The target is a bacterial response regulator with CheY-like receiver, AAA-type ATPase and DNA-binding domains, represented here by this sequence: MINVLIVDDDELFRAMLEEMVRREGYQVRAVTNGNEALLAIARQPPDLIITDILMPEKDGIELIAELAQRDSRIPIIAVSGGRRAISLEFNLESAALMGVRATLPKPFTRDALRRAIAEALQ

The starting binder is a 117-residue nanobody: QVQLVESGGGLVQPGGSLRLSCAASRSLDDFYILGWYRQAPGKERESVASHLLDYAKIYADSVKGRFTISRDNAKNTVYLQMNSLKPEDTAVYYCTTLDRSSFRLSWGQGTQVTVSS

Structure prediction before any mutation:
């Protein structure tokens, strides 16, 4: 059973994403910031993390950096956009620089989410 | 805007070492990511190493253990120490940054590294 951890501080988007991931047949947990995510990972490592990189302040990038420093192999999908304009170059090039498996600009379709999850779990 | 100037490339024998430098026109603290990409002839650009925030480092599997990224905030300079070089490391190496405010990637003009037996 594939377990997905969602990290997003936006209550409405987090609830929507949780339901979308659950509809794809995955078990899902959702937390609101990087510190909660680190605690959740320590308690039970997920198979995949989906995190908003543009949460207020640096929680998303701090989480990614902390996992990289710990040599985590858990695949990460970074979700971006929402309240800020994000260039196409950022989405395509930054994934490799951050060590994440995929990026998804908000808003995204169910098909885009499904493809990103499949790619990240390869 | 930021200007990035790479230096330190050249011709080196297999097993040799080079240190690349990337001088930035602004404080390195302005950036979430400081990185190195490379592009070999006829190939897509690929990430080599990155420095996330002021502490975390990420390396491509092909260079892990041989290359080290580092930064000197006082000089606004990012380095790539390349050891145990192989012919497969031959490429143009580009410095890149991700701006904290704009989320725009910026690129230098590149420096050629040639590893020839």
């Amino acid at each position: 059973m594939i377990n997905v951890l969602i990290v997003d501080d936006d209550e409405l988007f987090r609830a929507m994403l949780e339901e979308m991931v659950r509809r794809e047949g995955y078990q899902v947990r959702a937390v609101t910031n990087g510190n909660e995510a680190l605690l959740a990972i320590a308690r039970q490592p997920p198979d995949l993390i989906i995190t908003d990189i543009l949460m207020p302040e640096k929680d998303g990038i701090e989480l990614i950096a902390e996992l990289a420093q710990r040599d985590s192999r858990i695949p990460i999908i970074a979700v971006s956009g929402g309240r800020r304009a994000i260039s196409l170059e950022f989405n395509l090039e930054s994934a490799a620089l951050m060590g994440v498996r995929a990026t998804l600009p908000k808003p995204f379709t169910r098909d885009a989410l499904r493809r990103a999850i499949a790619e990240a779990l390869q | 805007q930021v200007q990035l100037v790479e230096s330190g490339g050249g011709l080196v024998q297999p097993g040799g070492s080079l240190r690349l430098s990337c001088a930035a026109s602004r404080s390195l603290d302005d950036f979430y990511i400081l990185g190195w990409y490379r592009q070999a002839p006829g190939k897509e650009r690929e990430s080599v190493a990155s420095h996330l925030l002021d502490y975390a480092k990420i390396y491509a599997d092909s260079v892990k253990g041989r290359f080290t990224i580092s930064r000197d905030n006082a000089k606004n300079t990012v380095y790539l120490q390349m050891n145990s070089l192989k012919p497969e490391d031959t490429a143009v190496y580009y410095c890149t940054t991700l701006d904290r405010s704009s989320f725009r990637l910026s690129w230098g003009q590149g420096t050629q590294v040639t590893v020839s037996s």

The site is mostly helical. The target's I61, A65, F90, L97 and M98 form a hydrophobic surface, with its acidic E62, E66, E89 and E93 nearby. The nanobody meets it with all three CDR loops and part of its framework.

Numbering runs sequentially along each chain rather than by an antibody scheme, and residues belong to the binder unless marked as the target's. Every structure and binding effect here is a computed prediction, not an experimental finding.

## Round 1: L52I

With L52I, the binder's predicted hold on the target is essentially unchanged. This CDR2 residue rests against target A65 and M98 as either leucine or isoleucine, so the spot seems to accept both shapes. The starting design remains the current lead.

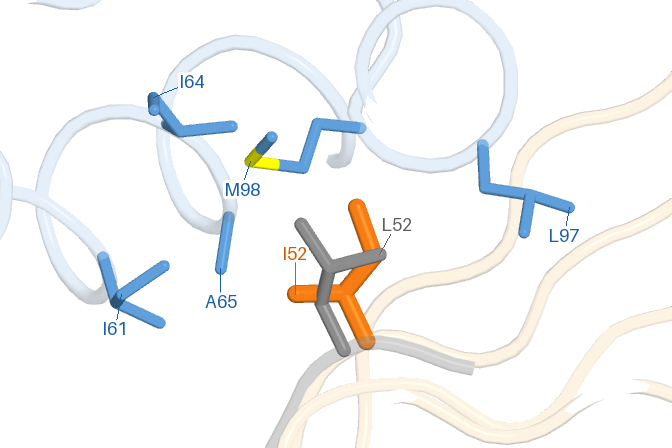
L52I beside target A65 and M98, with the old side chain in gray, the new one in orange and target residues in blue. Here and below, any dashes link polar atoms that lie close in one sampled model; the discussion ignores those that don't recur across predictions.

## Round 2: L52Y, L53I, Y55W and I58A

Against the current lead, L52Y, L53I, Y55W and I58A together give far weaker predicted binding. The original CDR2 residues cover target I61, E62, A65, A68, Q69, M98 and G99, while the variant cannot be placed reliably. Larger rings may crowd this surface as alanine removes packing, but the effects cannot be separated.

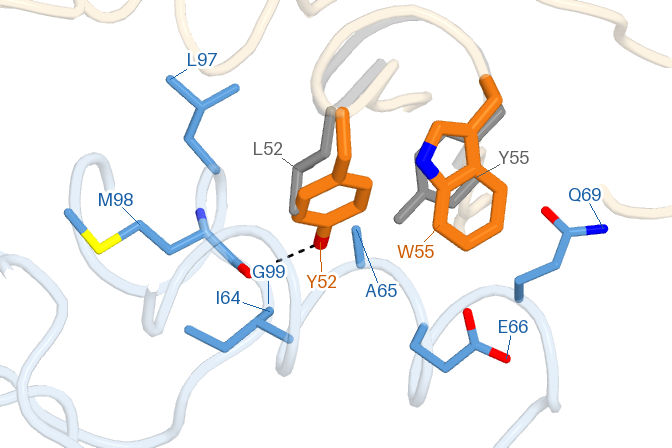
L52Y and Y55W near target A65, Q69 and M98.

## Round 3: D29F, I33V, L52I and I58V

The combination of D29F, I33V, L52I and I58V is expected to strengthen the complex. In CDR1, V33 keeps target L97 and adds target M98, while position 29 has no lasting contact before or after. I52 retains its partners, and V58 keeps target M98 but draws back from target A68 and G99.

L52I was neutral alone, and no single substitution can take the credit here. All four carry forward into the new lead.

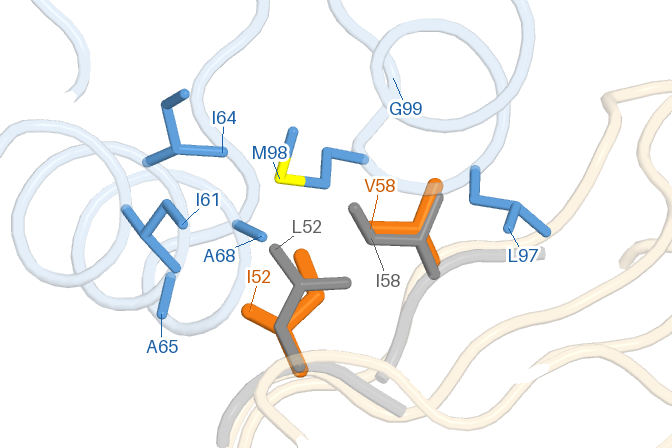
L52I and I58V with target A65, A68, M98 and G99.

## Round 4: R104D

Applied to this binder, R104D is predicted to be detrimental to binding. The CDR3 arginine only grazes target F90, and aspartate finds no stable partner. So small a contact explains little, though a negative charge may be unwelcome near the target's acidic residues.

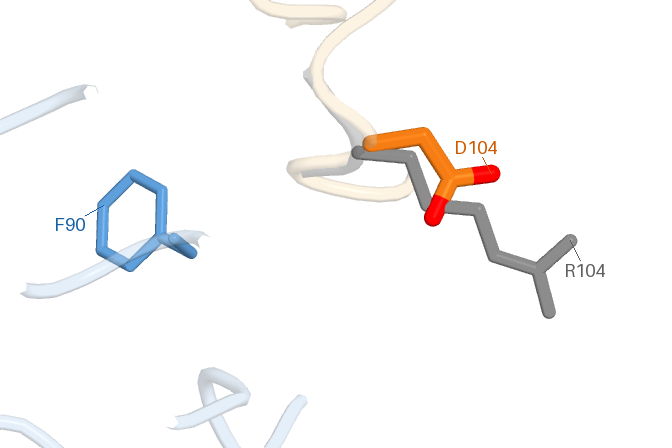
R104D beside target F90.

## Round 5: I52N

With I52N, the modelled hold on the target loosens sharply. Isoleucine sits against target A65 and M98, whereas the asparagine variant has no dependable binding position. A polar amide is probably costly to bury against side chains that cannot satisfy its hydrogen bonds.

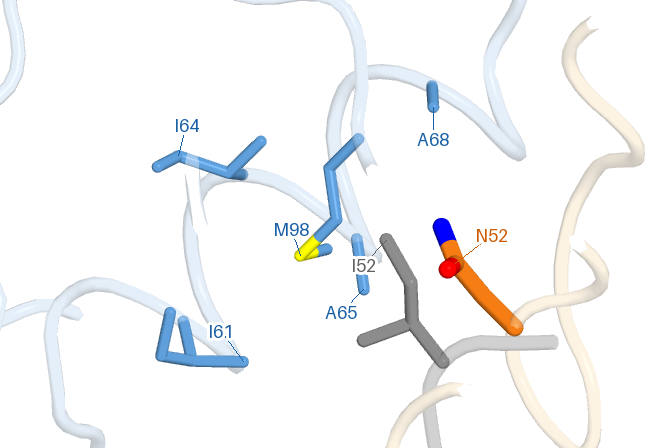
I52N among target I64, A65 and M98.

## Round 6: Y32F

Compared with the current lead, Y32F is predicted to bind more weakly. Either CDR1 ring contacts target I61, but elsewhere V33 loses target M98, S47 loses target L97 and Y55 loses target Q69. R100 also approaches the like-charged target K58. Removing the hydroxyl may alter how the binder sits, although the local contact does not reveal why.

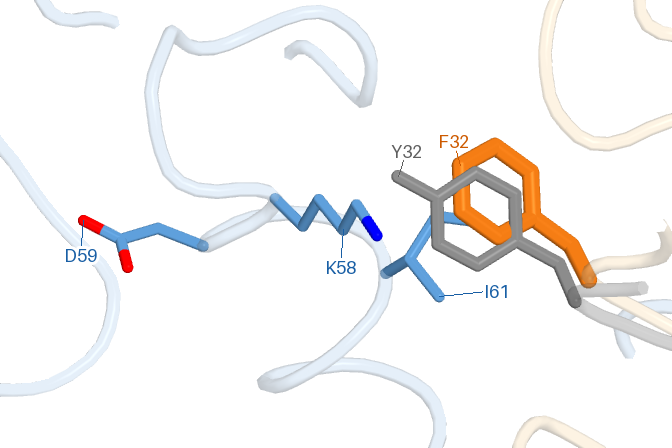
Y32F near target K58, D59 and I61.

## Round 7: S50N, L53T, A56L and R104L

Together, S50N, L53T, A56L and R104L are expected to weaken the complex greatly. In the current lead, S50 hydrogen bonds to the backbone of target L97, L53 meets target E62 and A65, and A56 also touches target A65. R104 is peripheral.

No convincing bound arrangement emerges for the variant. Enlarging two small, close-fitting CDR2 residues is one possible cause, but neither is tested alone.

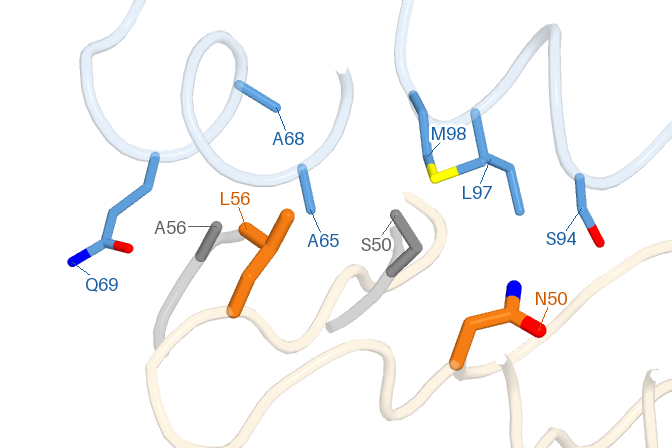
A56L and S50N with target A65, Q69 and L97.

## Round 8: I52R

I52R is predicted to be severely detrimental to binding. A long, charged side chain replaces the isoleucine lying against target A65 and M98, and the binder's placement becomes uncertain. Taken with I52N and the neutral L52I, this suggests a need for a medium-sized hydrophobic residue.

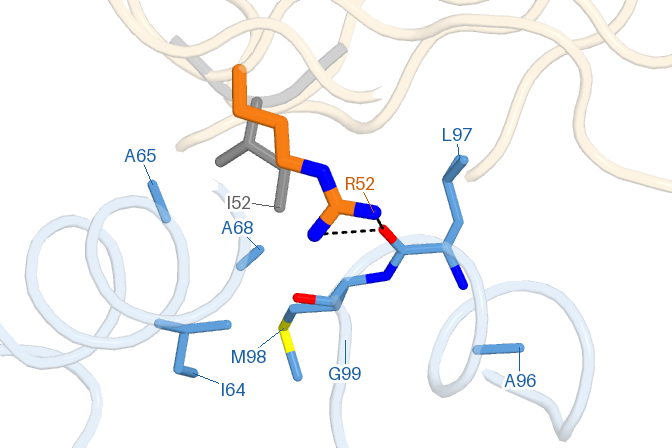
I52R among target A65, A68 and M98.

## Round 9: V33I, G35Y, F103N and L105E

With V33I, G35Y, F103N and L105E, the predicted grip becomes much looser. In the current lead, V33 and G35 lie by target L97, F103 contacts target L54 and F90, and L105 contacts target F90 and E93.

The variant has no trustworthy bound structure. It makes two hydrophobic CDR3 residues polar, may bring an acid near target E93, and puts a ring where glycine was. Any of these could contribute.

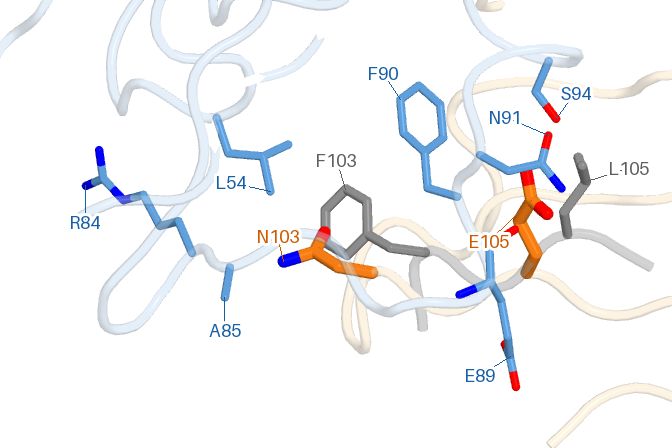
F103N and L105E near target L54, E89 and F90.

## Round 10: L98G

Set against the current lead, L98G gives stronger predicted binding. The CDR3 leucine touches target F90 and S94, and glycine gives up both contacts. Y32 now takes them over, packing against target F90 and hydrogen bonding to target S94, and it reaches target M98 too. V58 eases away from target M98.

A plausible reading is that leucine occupies space the tyrosine can use better, so removing one side chain improves the fit of another. L98G joins the current lead.

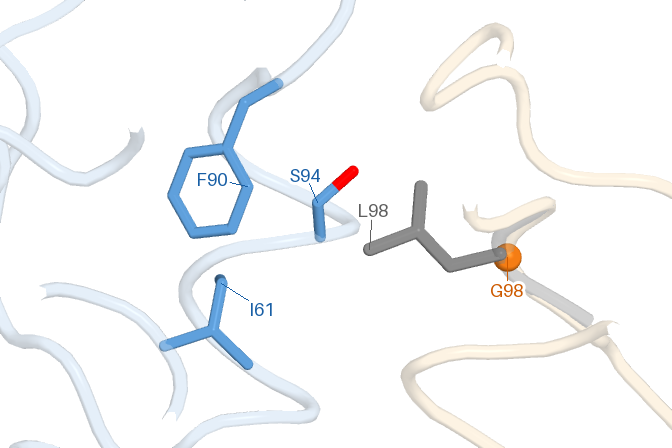
L98G with target I61, F90 and S94.

## Round 11: V58T

V58T is expected to leave the complex about as stable as before. Valine now only skims target A68, L97, M98 and G99, and the similarly shaped threonine skims the first two. S47 gains a hydrogen bond to the backbone of target A96, with no clear benefit. The current lead keeps valine.

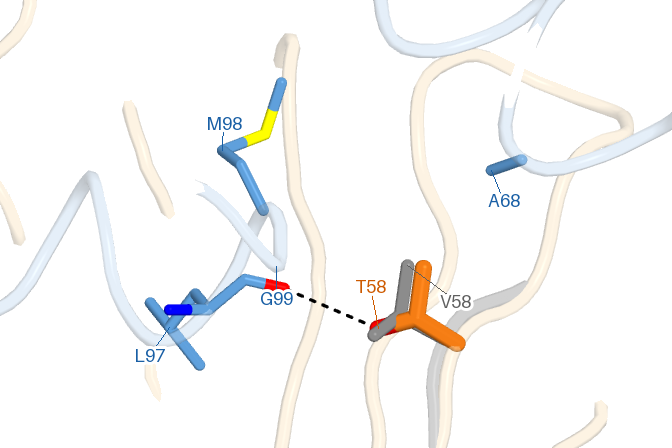
V58T beside target A68, L97, M98 and G99.

## Round 12: R104A

In this binder, R104A is predicted to be neutral for binding. The current lead's arginine forms a salt bridge with target E89, which alanine hardly reaches. The bridge apparently adds little, as often happens when water competes for the charges. The earlier R104D penalty may therefore reflect adding an acid more than losing arginine. R104 stays.

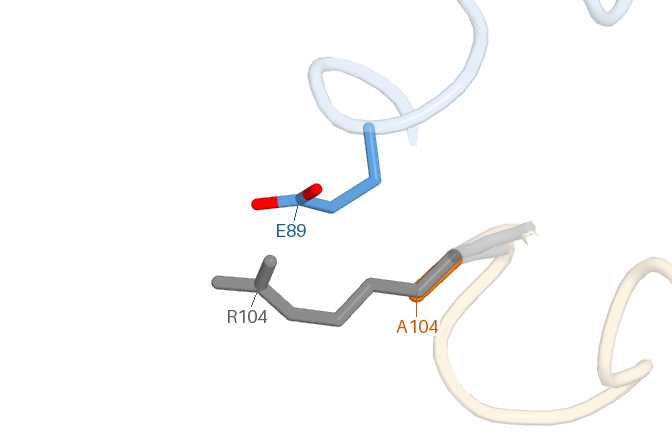
R104A beside target E89.

## Round 13: L53I

With L53I, the computed hold on the target loosens. Leucine spans target I61, E62 and A65, but isoleucine reaches only the first two. The side chains are the same size, so branching closer to the backbone seems to fit this stretch of helix less well.

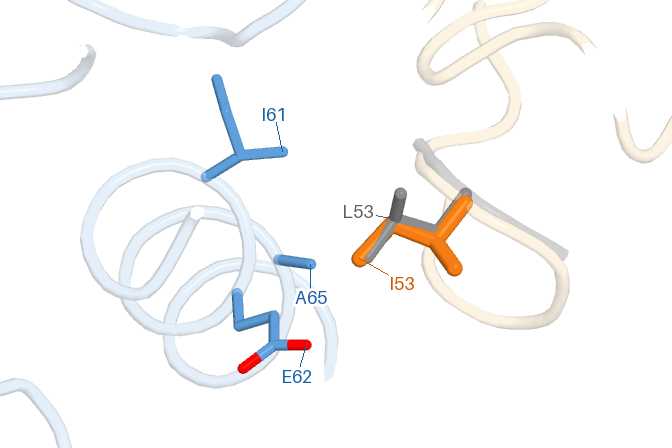
L53I against target I61, E62 and A65.

## Round 14: Y32N, I52K, S102T and R104L

Relative to the current lead, Y32N, I52K, S102T and R104L give much weaker predicted binding. They remove the ring contacting target I61, F90 and M98, and put a charge in the position facing target A65 and M98. The variant's docking is unresolved.

Those two substitutions are the likelier causes, since S102 only brushes target I86 and E89 and the R104 salt bridge looks dispensable, but this round isolates neither.

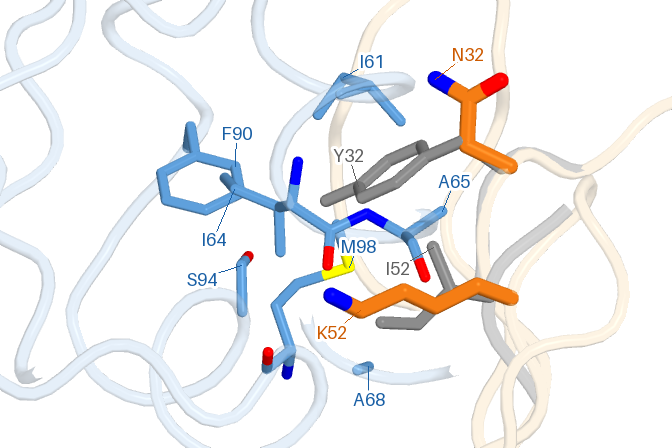
Y32N and I52K overlaid on the earlier design's pose, near target I61, A65, F90 and M98.

## Round 15: Y32R, K57R, R100L and F103I

Combining Y32R, K57R, R100L and F103I is expected to weaken the complex substantially. The binder shifts and finds new contacts: R32 forms a salt bridge with target D59, R57 makes a backbone hydrogen bond with target Q69, and L100 nestles against target I53, I61, L88 and M98.

However, position 32 loses target F90, S94 and M98. Position 103 trades broad packing across target I53, L54, I61, S87, E89 and F90 for a backbone hydrogen bond with target S87. The gains apparently cannot replace what the two aromatic rings provide.

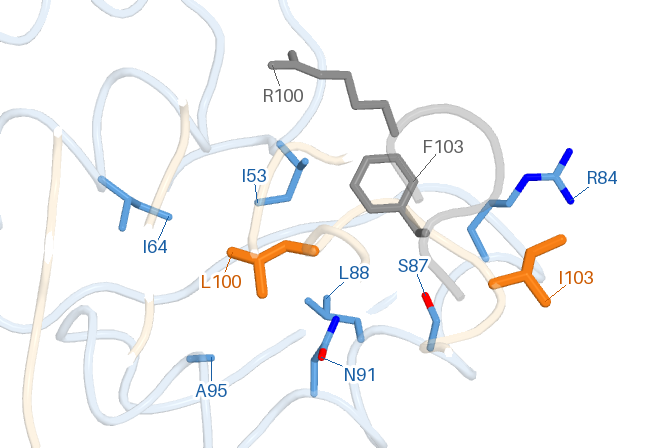
F103I and R100L near target I53, S87 and L88, with the old binder overlaid on the new pose.

## Round 16: Y32N

On its own, Y32N is predicted to be highly detrimental to binding. Asparagine keeps neither the packing against target I61, F90 and M98 nor the hydrogen bond to target S94. New contacts elsewhere, including a salt bridge from K64 to target D71, do not compensate. A short polar side chain seems a poor stand-in for tyrosine's reach and surface.

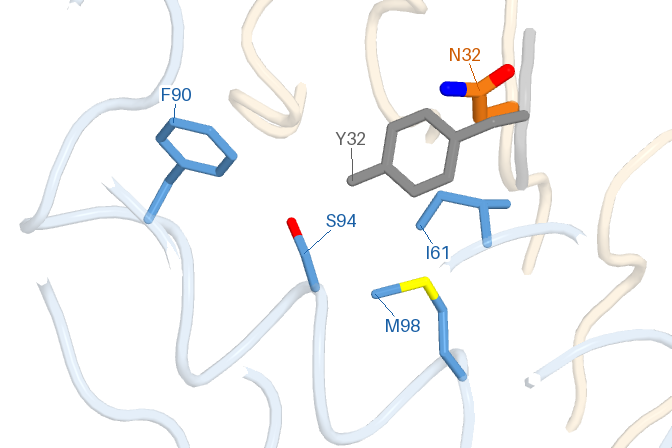
Y32N among target I61, F90, S94 and M98.

## Round 17: L53V

With L53V, the predicted hold loosens dramatically. Valine loses steady contact with target I61, E62 and A65. The effect spreads, as Y32 loses its hydrogen bond to target S94 and F103 parts from target E89. Alongside the milder L53I result, this suggests that both leucine's length and its shape matter.

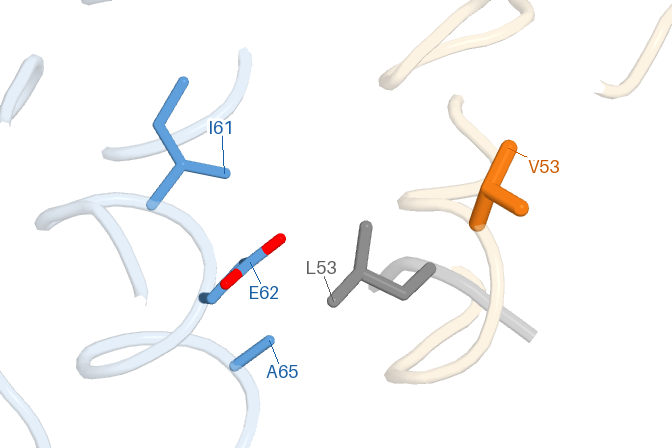
L53V beside target I61, E62 and A65.

## Round 18: Y32W, L53V, V58Y and T96W

Versus the current lead, Y32W, L53V, V58Y and T96W give far weaker modelled binding. Bulkier residues replace Y32 by target F90, V58 by target A68 and T96 by target L97, and no reliable complex results. Crowding is possible, but L53V is already very damaging alone, so the other substitutions cannot be judged individually.

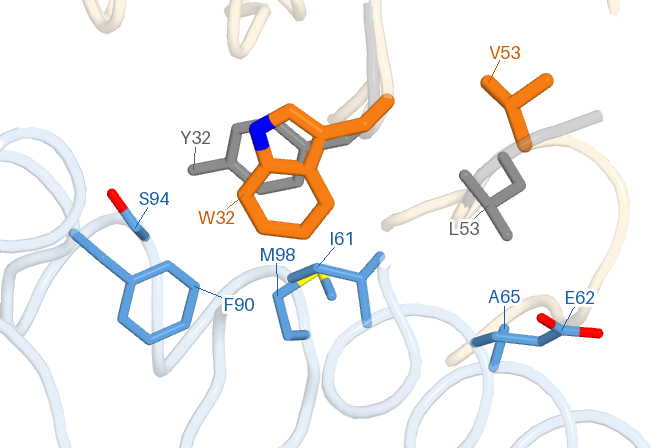
Y32W and L53V overlaid on the earlier design's pose, near target I61, A65, F90 and S94.

## What this target wants

The best design is the round 10 lead, carrying D29F, I33V, L52I, I58V and L98G. It has a confidently modelled interface and is predicted to bind far better than the starting nanobody.

Its sequence is: QVQLVESGGGLVQPGGSLRLSCAASRSLFDFYVLGWYRQAPGKERESVASHILDYAKVYADSVKGRFTISRDNAKNTVYLQMNSLKPEDTAVYYCTTGDRSSFRLSWGQGTQVTVSS

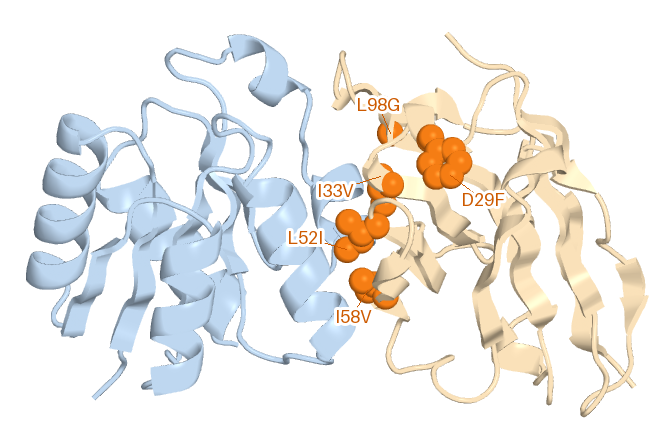
The final complex, with the target in pale blue, the binder in pale orange and side chains that differ from the start as orange spheres.

The predictions favor well-fitted hydrophobic cover over the target's I61, A65, F90, L97 and M98. That means tyrosine at binder position 32, offering both a ring and a hydrogen bond to target S94, with glycine at 98 apparently making room. Position 52 suits leucine or isoleucine, while 53 prefers leucine over isoleucine or valine. F103 supplies broad aromatic packing, though it is never varied alone.

Around this core, the favored model has V33, T96 and L105 against target L97. S50 and Y37 hydrogen bond to the target's backbone, and R45 pairs with target E93. Positions 58 and 104 look more forgiving, accepting threonine and alanine respectively.

The predictions argue against polar or charged residues at 52, branching near the backbone at 53, an acid at 104, and losing either the ring or the hydroxyl at 32. On this surface, they favor preserving close hydrophobic packing over trading it for new salt bridges.